# Substitutions in a minibinder against endoribonuclease YbeY

The target was endoribonuclease YbeY from Pseudomonadota.

Target sequence: MPTIETDITIACSKWSKKTEDLAKKTLETALKELNTGIQHIEISLLLTDDAHVQALNRDYRGKDKPTNVLSFPQFTPEELQNEKDFVPLGDIIIAYETIEREAKEQGKSLEDHTTHMLIHSLLHLLGHDHIEDKDAQKMEALEISILQKIGIKNPYETTENMA

Starting binder sequence: NEEIYRLIKKVYVQLRKLVKFRKDDEELQEKFDEVSEKYADYNEDNIGELIEAMLALRDVVEKYPDDFIAQRLAEYLEELKEMYEELQ

The two are predicted to dock like this:
């Protein structure tokens, strides 16, 4: 079983300390479900606010607006195929206000939406993308599978279709 | 013991990212080239040469006090300096 280290910084007091435990459990469950072949993975997580994420989004992506998450991978998918021992995978950065607003808009708890965004961002750090349709379907299927292990409903279904 | 090798890897990959973002910094590129040569085949006998080349980056990283990538690299370099001093 891989060793999973999550280095968490809380830079916005609106994030609960319980979110640290949620994030560690989420990322551990996700990485155990994924078959990476890597023995020791480190992930850096920054729990922050819209202002901080907006600055980073501007500086690194050329978009001067907040977003829910930013992912800073250290490796391409090809490079990861050659890694087996210790991998500092990269950074996940989450904006409280955007996550809170999206959770309310979608009828989700803050915790469930945060969990989904953590899994989504982790898949990006591992080199998944959703540029082409078949890649998007594969990525969504992984997200759904991991979320089900955690007890979270498929975020890509609507309740109207289930009536 | 294993901690210093992991920290060296964290410094290297973070430096690589900074260089990619700061393509016009010739001093940074020169130091990256030196670090890369030493990193490629270092061992326990010459690890000190690699670490000293990495620690020389602190002066260059100071040029970017508000850069997230550089701030992270500076943190790793400070950890590396402390760990290296304990080994001497």
């Amino acid at each position: 079983m891989p060793t999973i280290e999550t280095d968490i910084t809380i830079a916005c007091s609106k994030w609960s300390k319980k979110t640290e435990d949620l994030a560690k459990k989420t990322l551990e469950t996700a990485l155990k479900e994924l078959n990476t072949g890597i023995q020791h993975i480190e992930i850096s997580l920054l729990l922050t606010d819209d202002a901080h994420v907006q600055a980073l989004n501007r500086d690194y992506r050329g978009k001067d607006k907040p977003t829910n998450v930013l992912s800073f991978p250290q490796f391409t998918p090809e490079e990861l195929q050659n890694e087996k021992d210790f991998v500092p995978l990269g950074d996940i950065i989450i904006a409280y206000e955007t996550i809170e607003r999206e959770a309310k808009e979608q009828g989700k708890s803050l915790e469930d939406h945060t969990t989904h965004m953590l899994i989504h961002s982790l898949l990006h750090l591992l080199g998944h993308d959703h540029i082409e349709d078949k890649d998007a379907q594969k990525m969504e299927a992984l997200e759904i599978s991991i979320l089900q292990k955690i007890g979270i409903k498929n975020p890509y279904e609507t309740t109207e279709n289930m009536a | 013991n294993e901690e210093i090798y992991r920290l060296i890897k964290k410094v290297y990959v973070q430096l690589r990212k900074l260089v990619k973002f700061r393509k016009d910094d010739e001093e940074l590129q020169e130091k990256f080239d030196e670090v890369s040569e030493k990193y490629a085949d270092y061992n326990e006998d010459n690890i000190g040469e690699l670490i000293e080349a990495m620690l020389a980056l602190r002066d260059v990283v100071e040029k970017y006090p508000d850069d997230f990538i550089a701030q992270r690299l500076a943190e790793y370099l400070e950890e590396l300096k402390e760990m290296y001093e304990e080994l001497q």

No binder was made or assayed; all structures and binding outcomes were computed.

## R6->K, R16->W, K17->Y and F21->L

In the binder's first helix, R6 touched target H40 and F86, R16 bonded to target Q74 and E79, K17 contacted target P73 and Q74, and F21 met target Y60. Benchmarked against the reference (the best design so far, initially the starting sequence), the variant ranked far lower for predicted binding. No reliable pose emerged, leaving the cause unresolved.

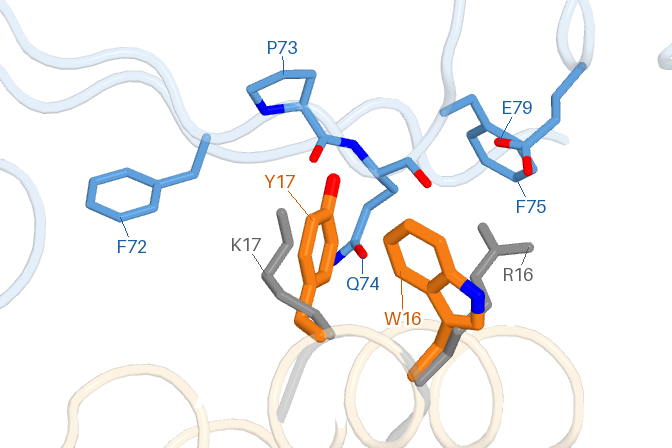
K17->Y and R16->W overlaid near target P73, Q74 and E79, with old side chains gray, new ones orange and target residues blue. Here and below, any dashes link polar atoms that lie close in one sampled model; some don't hold up in repeat predictions, and the text doesn't count them.

## R6->E, K10->I, K17->Y and F68->Y

Besides R6 and K17, this variant altered K10, which paired with target E42, and loop residue F68, which packed against target L56, Y60, D91 and I93 and hydrogen-bonded to Y60 through its backbone. With these substitutions applied, predicted binding was greatly reduced. The binder shifted: E6 and I10 had no stable partners, Y17 bonded to target S44 and D91, and Y68 moved to target I10 and A11. The new contacts apparently could not replace the original ones.

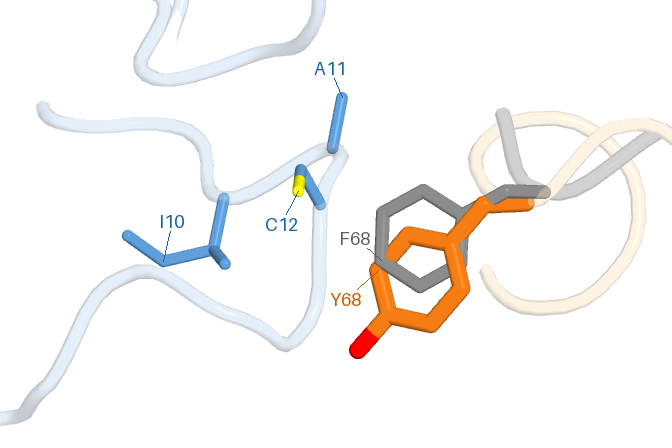
F68->Y in superimposed binders, beside target I10, A11 and C12.

## K10->R and R72->Q

K10 lay against target E42, F86 and P88, while R72, in the fourth helix, formed a salt bridge with target D91. The takeaway was that modelled binding deteriorated sharply. R10 kept the E42 salt bridge, but Q72 bonded to target S44 instead of D91, and binder F68 lost Y60 and D91. Removing the charge at 72 may have loosened this region.

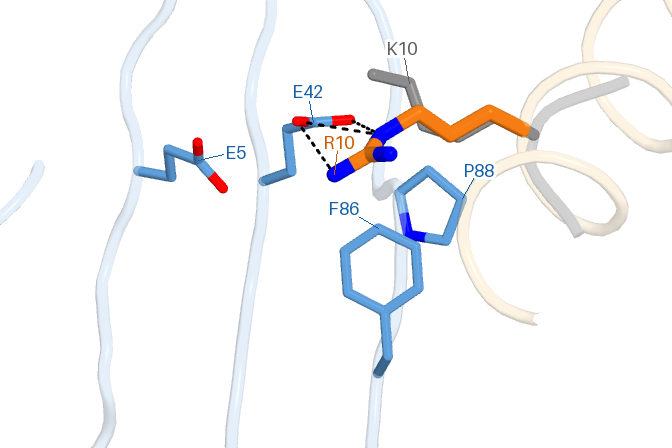
K10->R with target E5, E42, F86 and P88.

## R6->E, K9->V, K17->N and F68->L

K9, changed here alongside R6, K17 and F68, formed a salt bridge with target E83, bonded to the target F86 backbone and touched P88. All told, the variant was predicted to bind far more weakly. Its placement was uncertain. Valine cannot reproduce lysine's polar bonds, although any of the substitutions could have contributed.

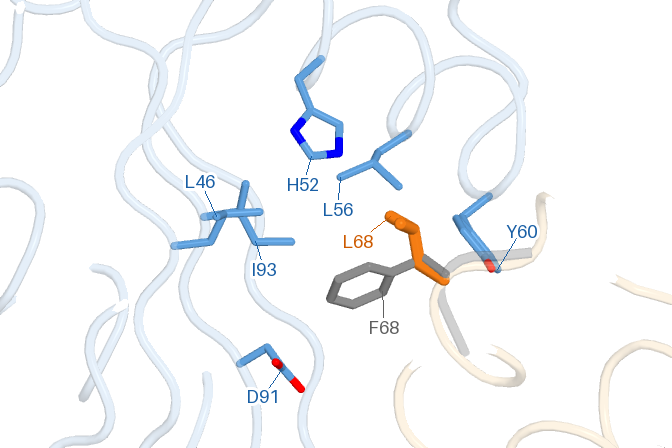
F68->L overlaid among target L56, Y60, D91 and I93.

## K9->W, R16->N, F68->I and I69->L

K9 and R16 paired with target E83 and E79, respectively; F68 and I69, early in the fourth helix, both packed and backbone-bonded against target Y60. Predicted affinity after these substitutions was much reduced. No dependable pose was found, perhaps because charge pairing and aromatic packing were disturbed together.

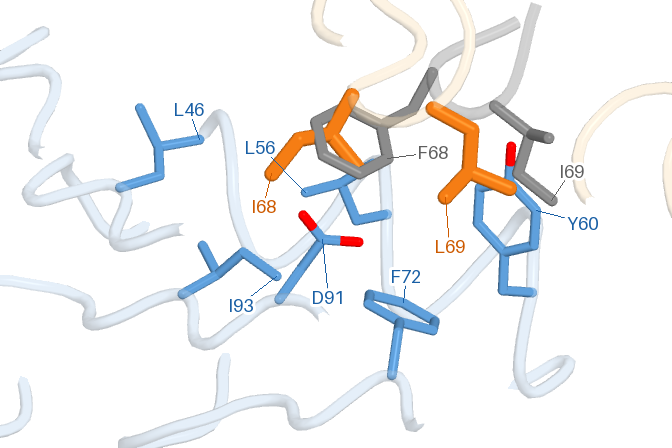
F68->I and I69->L with target L56, Y60, F72 and I93.

## F68->L and I69->V

Only these neighbors at target Y60 were changed. Against the reference, the variant ranked far lower for computed binding. V69 still touched Y60, but L68 retained only target L56, and neither kept its backbone hydrogen bond. The smaller side chains probably underfilled the patch, suggesting that hydrophobicity alone was insufficient.

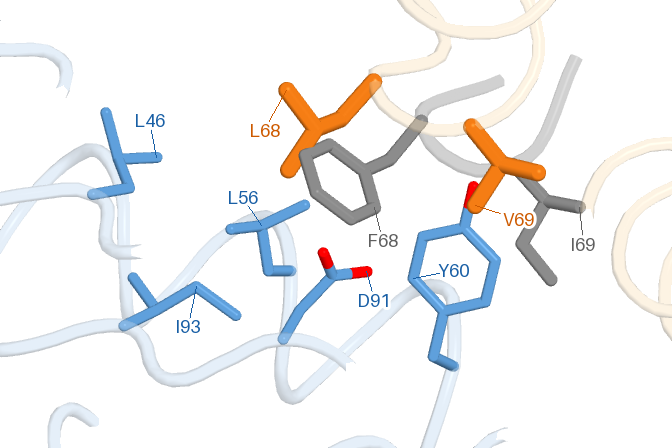
F68->L and I69->V with target L56, Y60 and I93.

## K10->Q and R72->T

K10 and R72 formed salt bridges with target E42 and D91, respectively. With both neutralized, binding was predicted to be greatly reduced. The model could not place the binder confidently, consistent with a need for positive charge opposite these carboxylates.

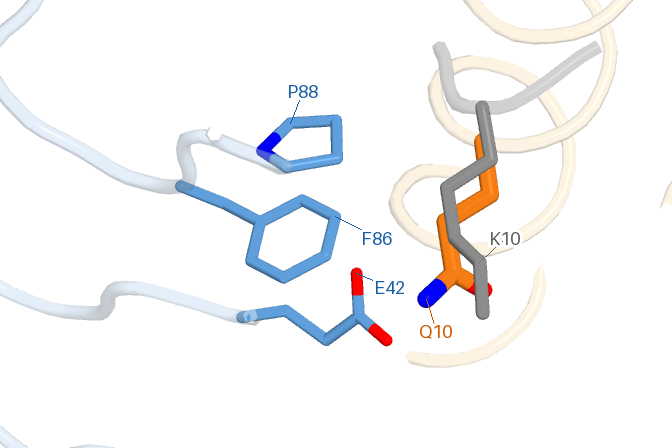
K10->Q with target E42, F86 and P88.

## R72->H and Y76->S

R72 paired with target D91, whereas Y76, on the same helix, only grazed target S44. Here, predicted binding deteriorated. H72 hydrogen-bonded to D91 and S76 made no lasting contact; binder K10 also lost target F86 and P88, and binder Q14 its bond to target Q74. Mostly neutral histidine may have replaced the salt bridge only in part.

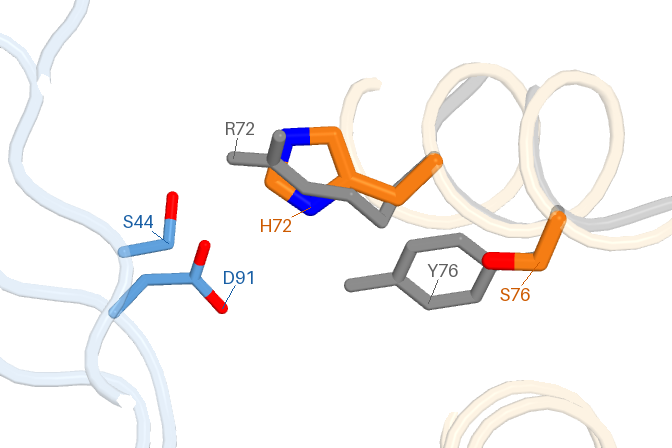
R72->H and Y76->S with target S44 and D91.

## K10->R and R16->H

K10 paired with target E42, and R16 bonded to the target Q74 backbone and E79 side chain. Overall, the variant bound far more weakly in the model. R10 added a salt bridge to target E5, but H16 merely brushed Q74, and binder F68 lost target Y60. Histidine probably lacked the reach and charge to hold E79.

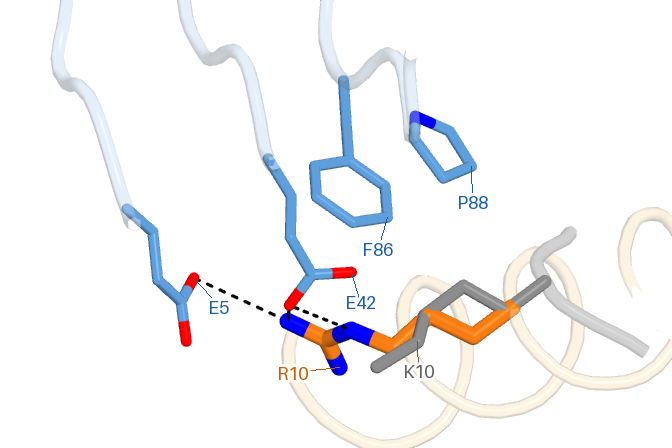
K10->R with target E5, E42, F86 and P88.

## R6->Y, R16->S, K17->R and F68->D

R6, R16 and K17 contacted target F86, E79 and Q74, respectively, and F68 occupied the L56/Y60/I93 patch. Computed affinity after these changes was much reduced. Y6 preserved the old packing and R17 reached target D91, but S16 lost its partners and D68 scarcely touched the patch. A carboxylate probably suited neither these nonpolar surfaces nor nearby D91.

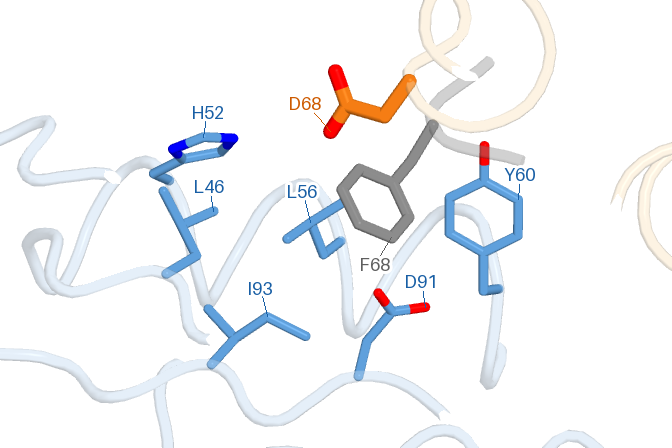
F68->D with target H52, L56, Y60, D91 and I93.

## F21->L and D67->N

F21 packed on target Y60, and loop residue D67 hydrogen-bonded to it. Relative to the reference, the variant ranked far lower for predicted binding. L21 still touched Y60, but N67 did not, nor did binder F68; binder R16 also lost target E79. The arrangement around Y60 seemed sensitive even to conservative changes.

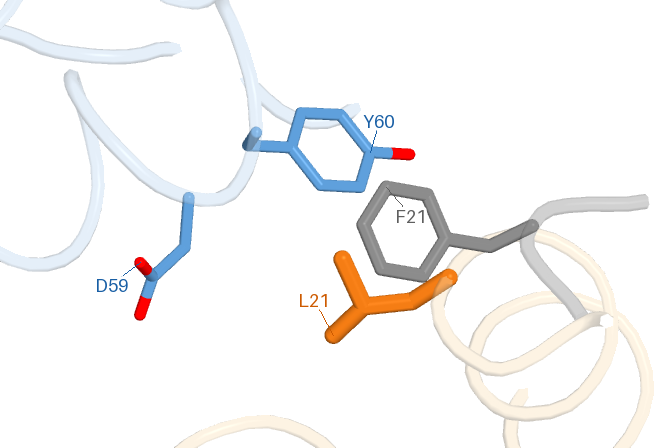
F21->L with target D59 and Y60.

## K10->M, K17->V, F68->L and Y76->W

K10 contacted target E42, K17 target P73 and Q74, and F68 the Y60 patch, while Y76 skimmed target S44. With these replaced, modelled binding was greatly reduced. No credible pose resulted. Losing the charge at 10 and the ring at 68 may both have mattered.

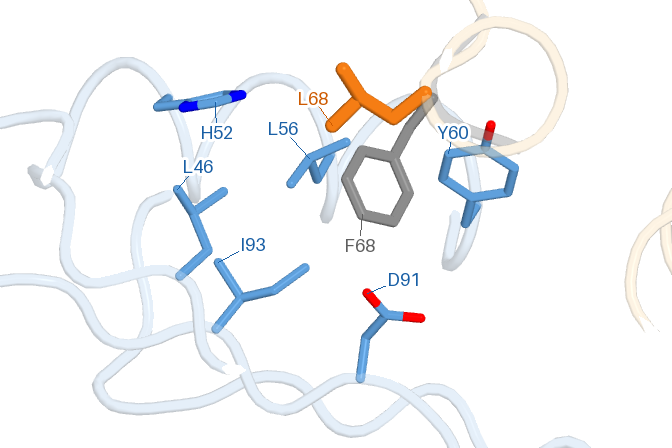
F68->L overlaid among target L56, Y60, D91 and I93.

## R6->A and K10->E

R6 and K10 both rested on target F86, with K10 also pairing with target E42. The upshot was a steep decline in predicted binding. The pose was undetermined, but glutamate facing E42 would be expected to be repelled.

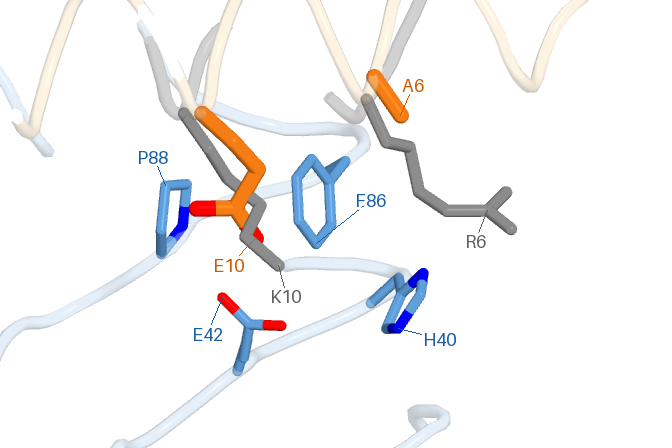
K10->E and R6->A with target H40, E42, F86 and P88.

## V13->I and F21->A

In the first helix, V13 packed against target Q74 and F75, and F21 against target Y60. All told, the variant was expected to bind far more weakly. I13 additionally reached target P88 and A21 still touched Y60, but binder Q14, R16 and F68 lost polar bonds to target Q74, E79 and Y60, respectively. The changes in bulk may have altered how the helix was seated.

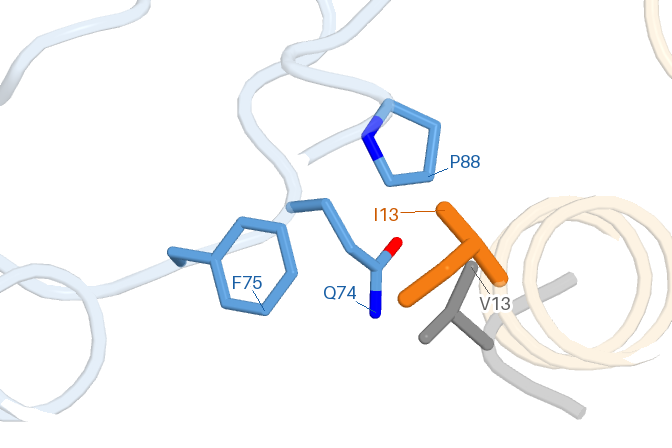
V13->I with target Q74, F75 and P88.

## K17->M and E79->K

K17 bonded to the target P73 backbone and packed on Q74; the binder's own E79, in the fourth helix, had no stable target contact. Predicted affinity after these substitutions was improved, and the variant became the reference. M17 gave up the hydrogen bond but packed against target F72 and Q74, while K79 remained unengaged. Flexible, nonpolar methionine plausibly suited the F72 ring, although K79 could have helped through longer-range electrostatics.

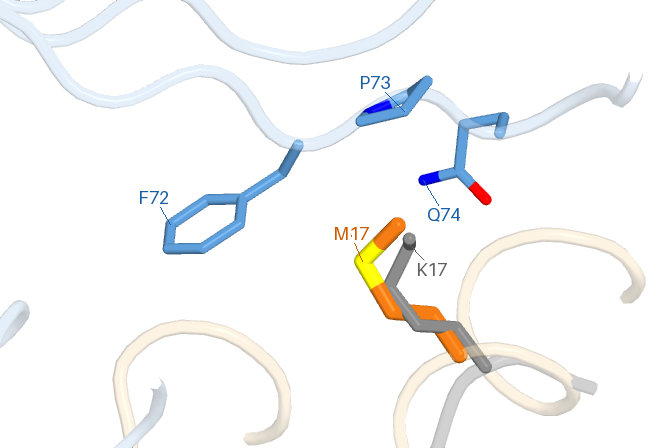
K17->M with target F72, P73 and Q74.

## R6->F, K10->R, F68->E and R72->Q

In the new reference, R6 and K10 touched target F86, F68 contacted target F72 as well as the Y60 patch, and R72 bonded to target S44 and D91. Benchmarked against it, the variant ranked far lower for predicted binding. The binder docked differently, with F6 unengaged, R10 at target D7, E68 at target A11 and Q72 grazing target T9. Losing the ring at 68 and the charge at 72 probably destabilized the original pose.

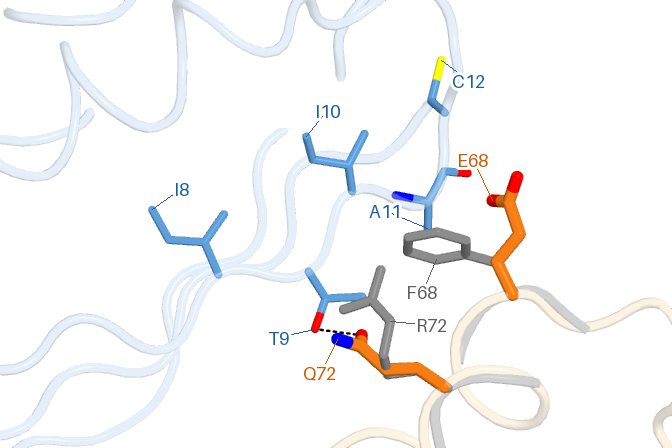
F68->E and R72->Q in superimposed binders, near target T9, I10 and A11.

## K10->R, Q14->L, E44->D and I69->F

K10 paired with target E42, first-helix Q14 bonded to target Q74, and I69 contacted target Y60; loop residue E44 had no stable target partner. With these substitutions applied, predicted binding was enhanced, and the variant replaced the reference. R10 bridged target E5 and E42, and F69 packed against target Y60 and F72, though without the backbone bond. L14 only brushed Q74, D44 stayed unengaged, and binder R6 lost target H40. Added aromatic packing and charge pairing may have outweighed the losses. No substitution was isolated, however, and K10->R had also appeared in poorly ranked variants, each of which replaced R16 or R72.

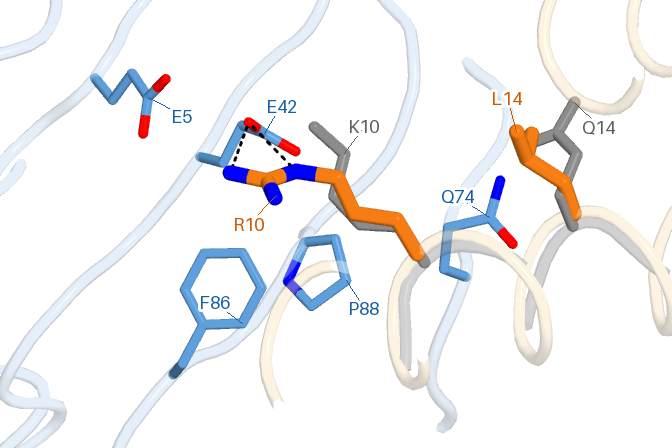
K10->R and Q14->L with target E5, E42, Q74 and F86.

## R6->L, R10->E, R16->I and R72->Y

R6 touched target F86, while R10 paired with target E5 and E42, R16 with target E79, and R72 with target D91. The takeaway was that computed binding deteriorated severely. No trustworthy pose remained, probably because these salt bridges were removed and E10 introduced repulsion.

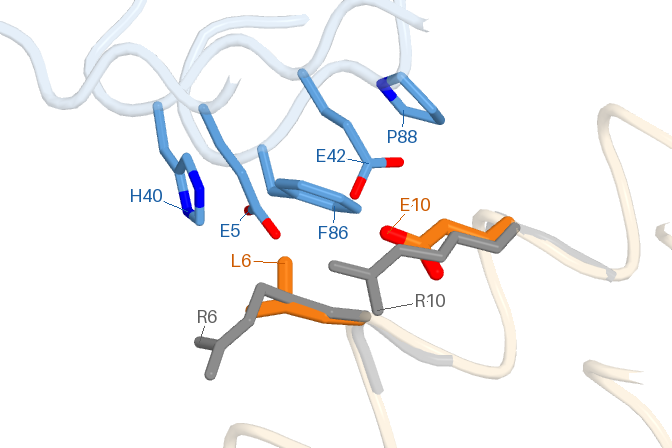
R10->E and R6->L overlaid near target E5, E42 and F86.

## What the predictions favored

The best design carried K10->R, Q14->L, K17->M, E44->D, I69->F and E79->K. It ranked far above the start for predicted binding, with a confidently modelled interface.

Final binder sequence: NEEIYRLIKRVYVLLRMLVKFRKDDEELQEKFDEVSEKYADYNDDNIGELIEAMLALRDVVEKYPDDFFAQRLAEYLEKLKEMYEELQ

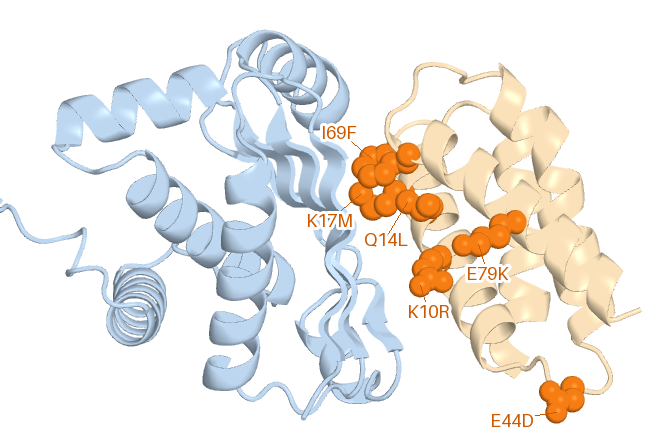
The final complex, with the target pale blue, the binder pale orange and side chains differing from the start as orange spheres.

The predictions favored long, positively charged binder side chains opposite the target's carboxylates: K9 at E83, R10 at E5 and E42, R16 at E79, and R72 at D91. They also favored aromatic packing around target Y60 and F72, with binder F68 extending to target L56 and I93, supported by binder F21, F69 and M17 and by the D67 hydrogen bond to Y60. Binder V13 covered target Q74, F75 and P88, and binder R6 rested on target F86.

The predictions argued against neutral or acidic residues at the salt-bridging positions, against replacing F68 even with tyrosine or leucine, and against shrinking F21. Because substitutions were always combined, these preferences remained inferences about individual positions.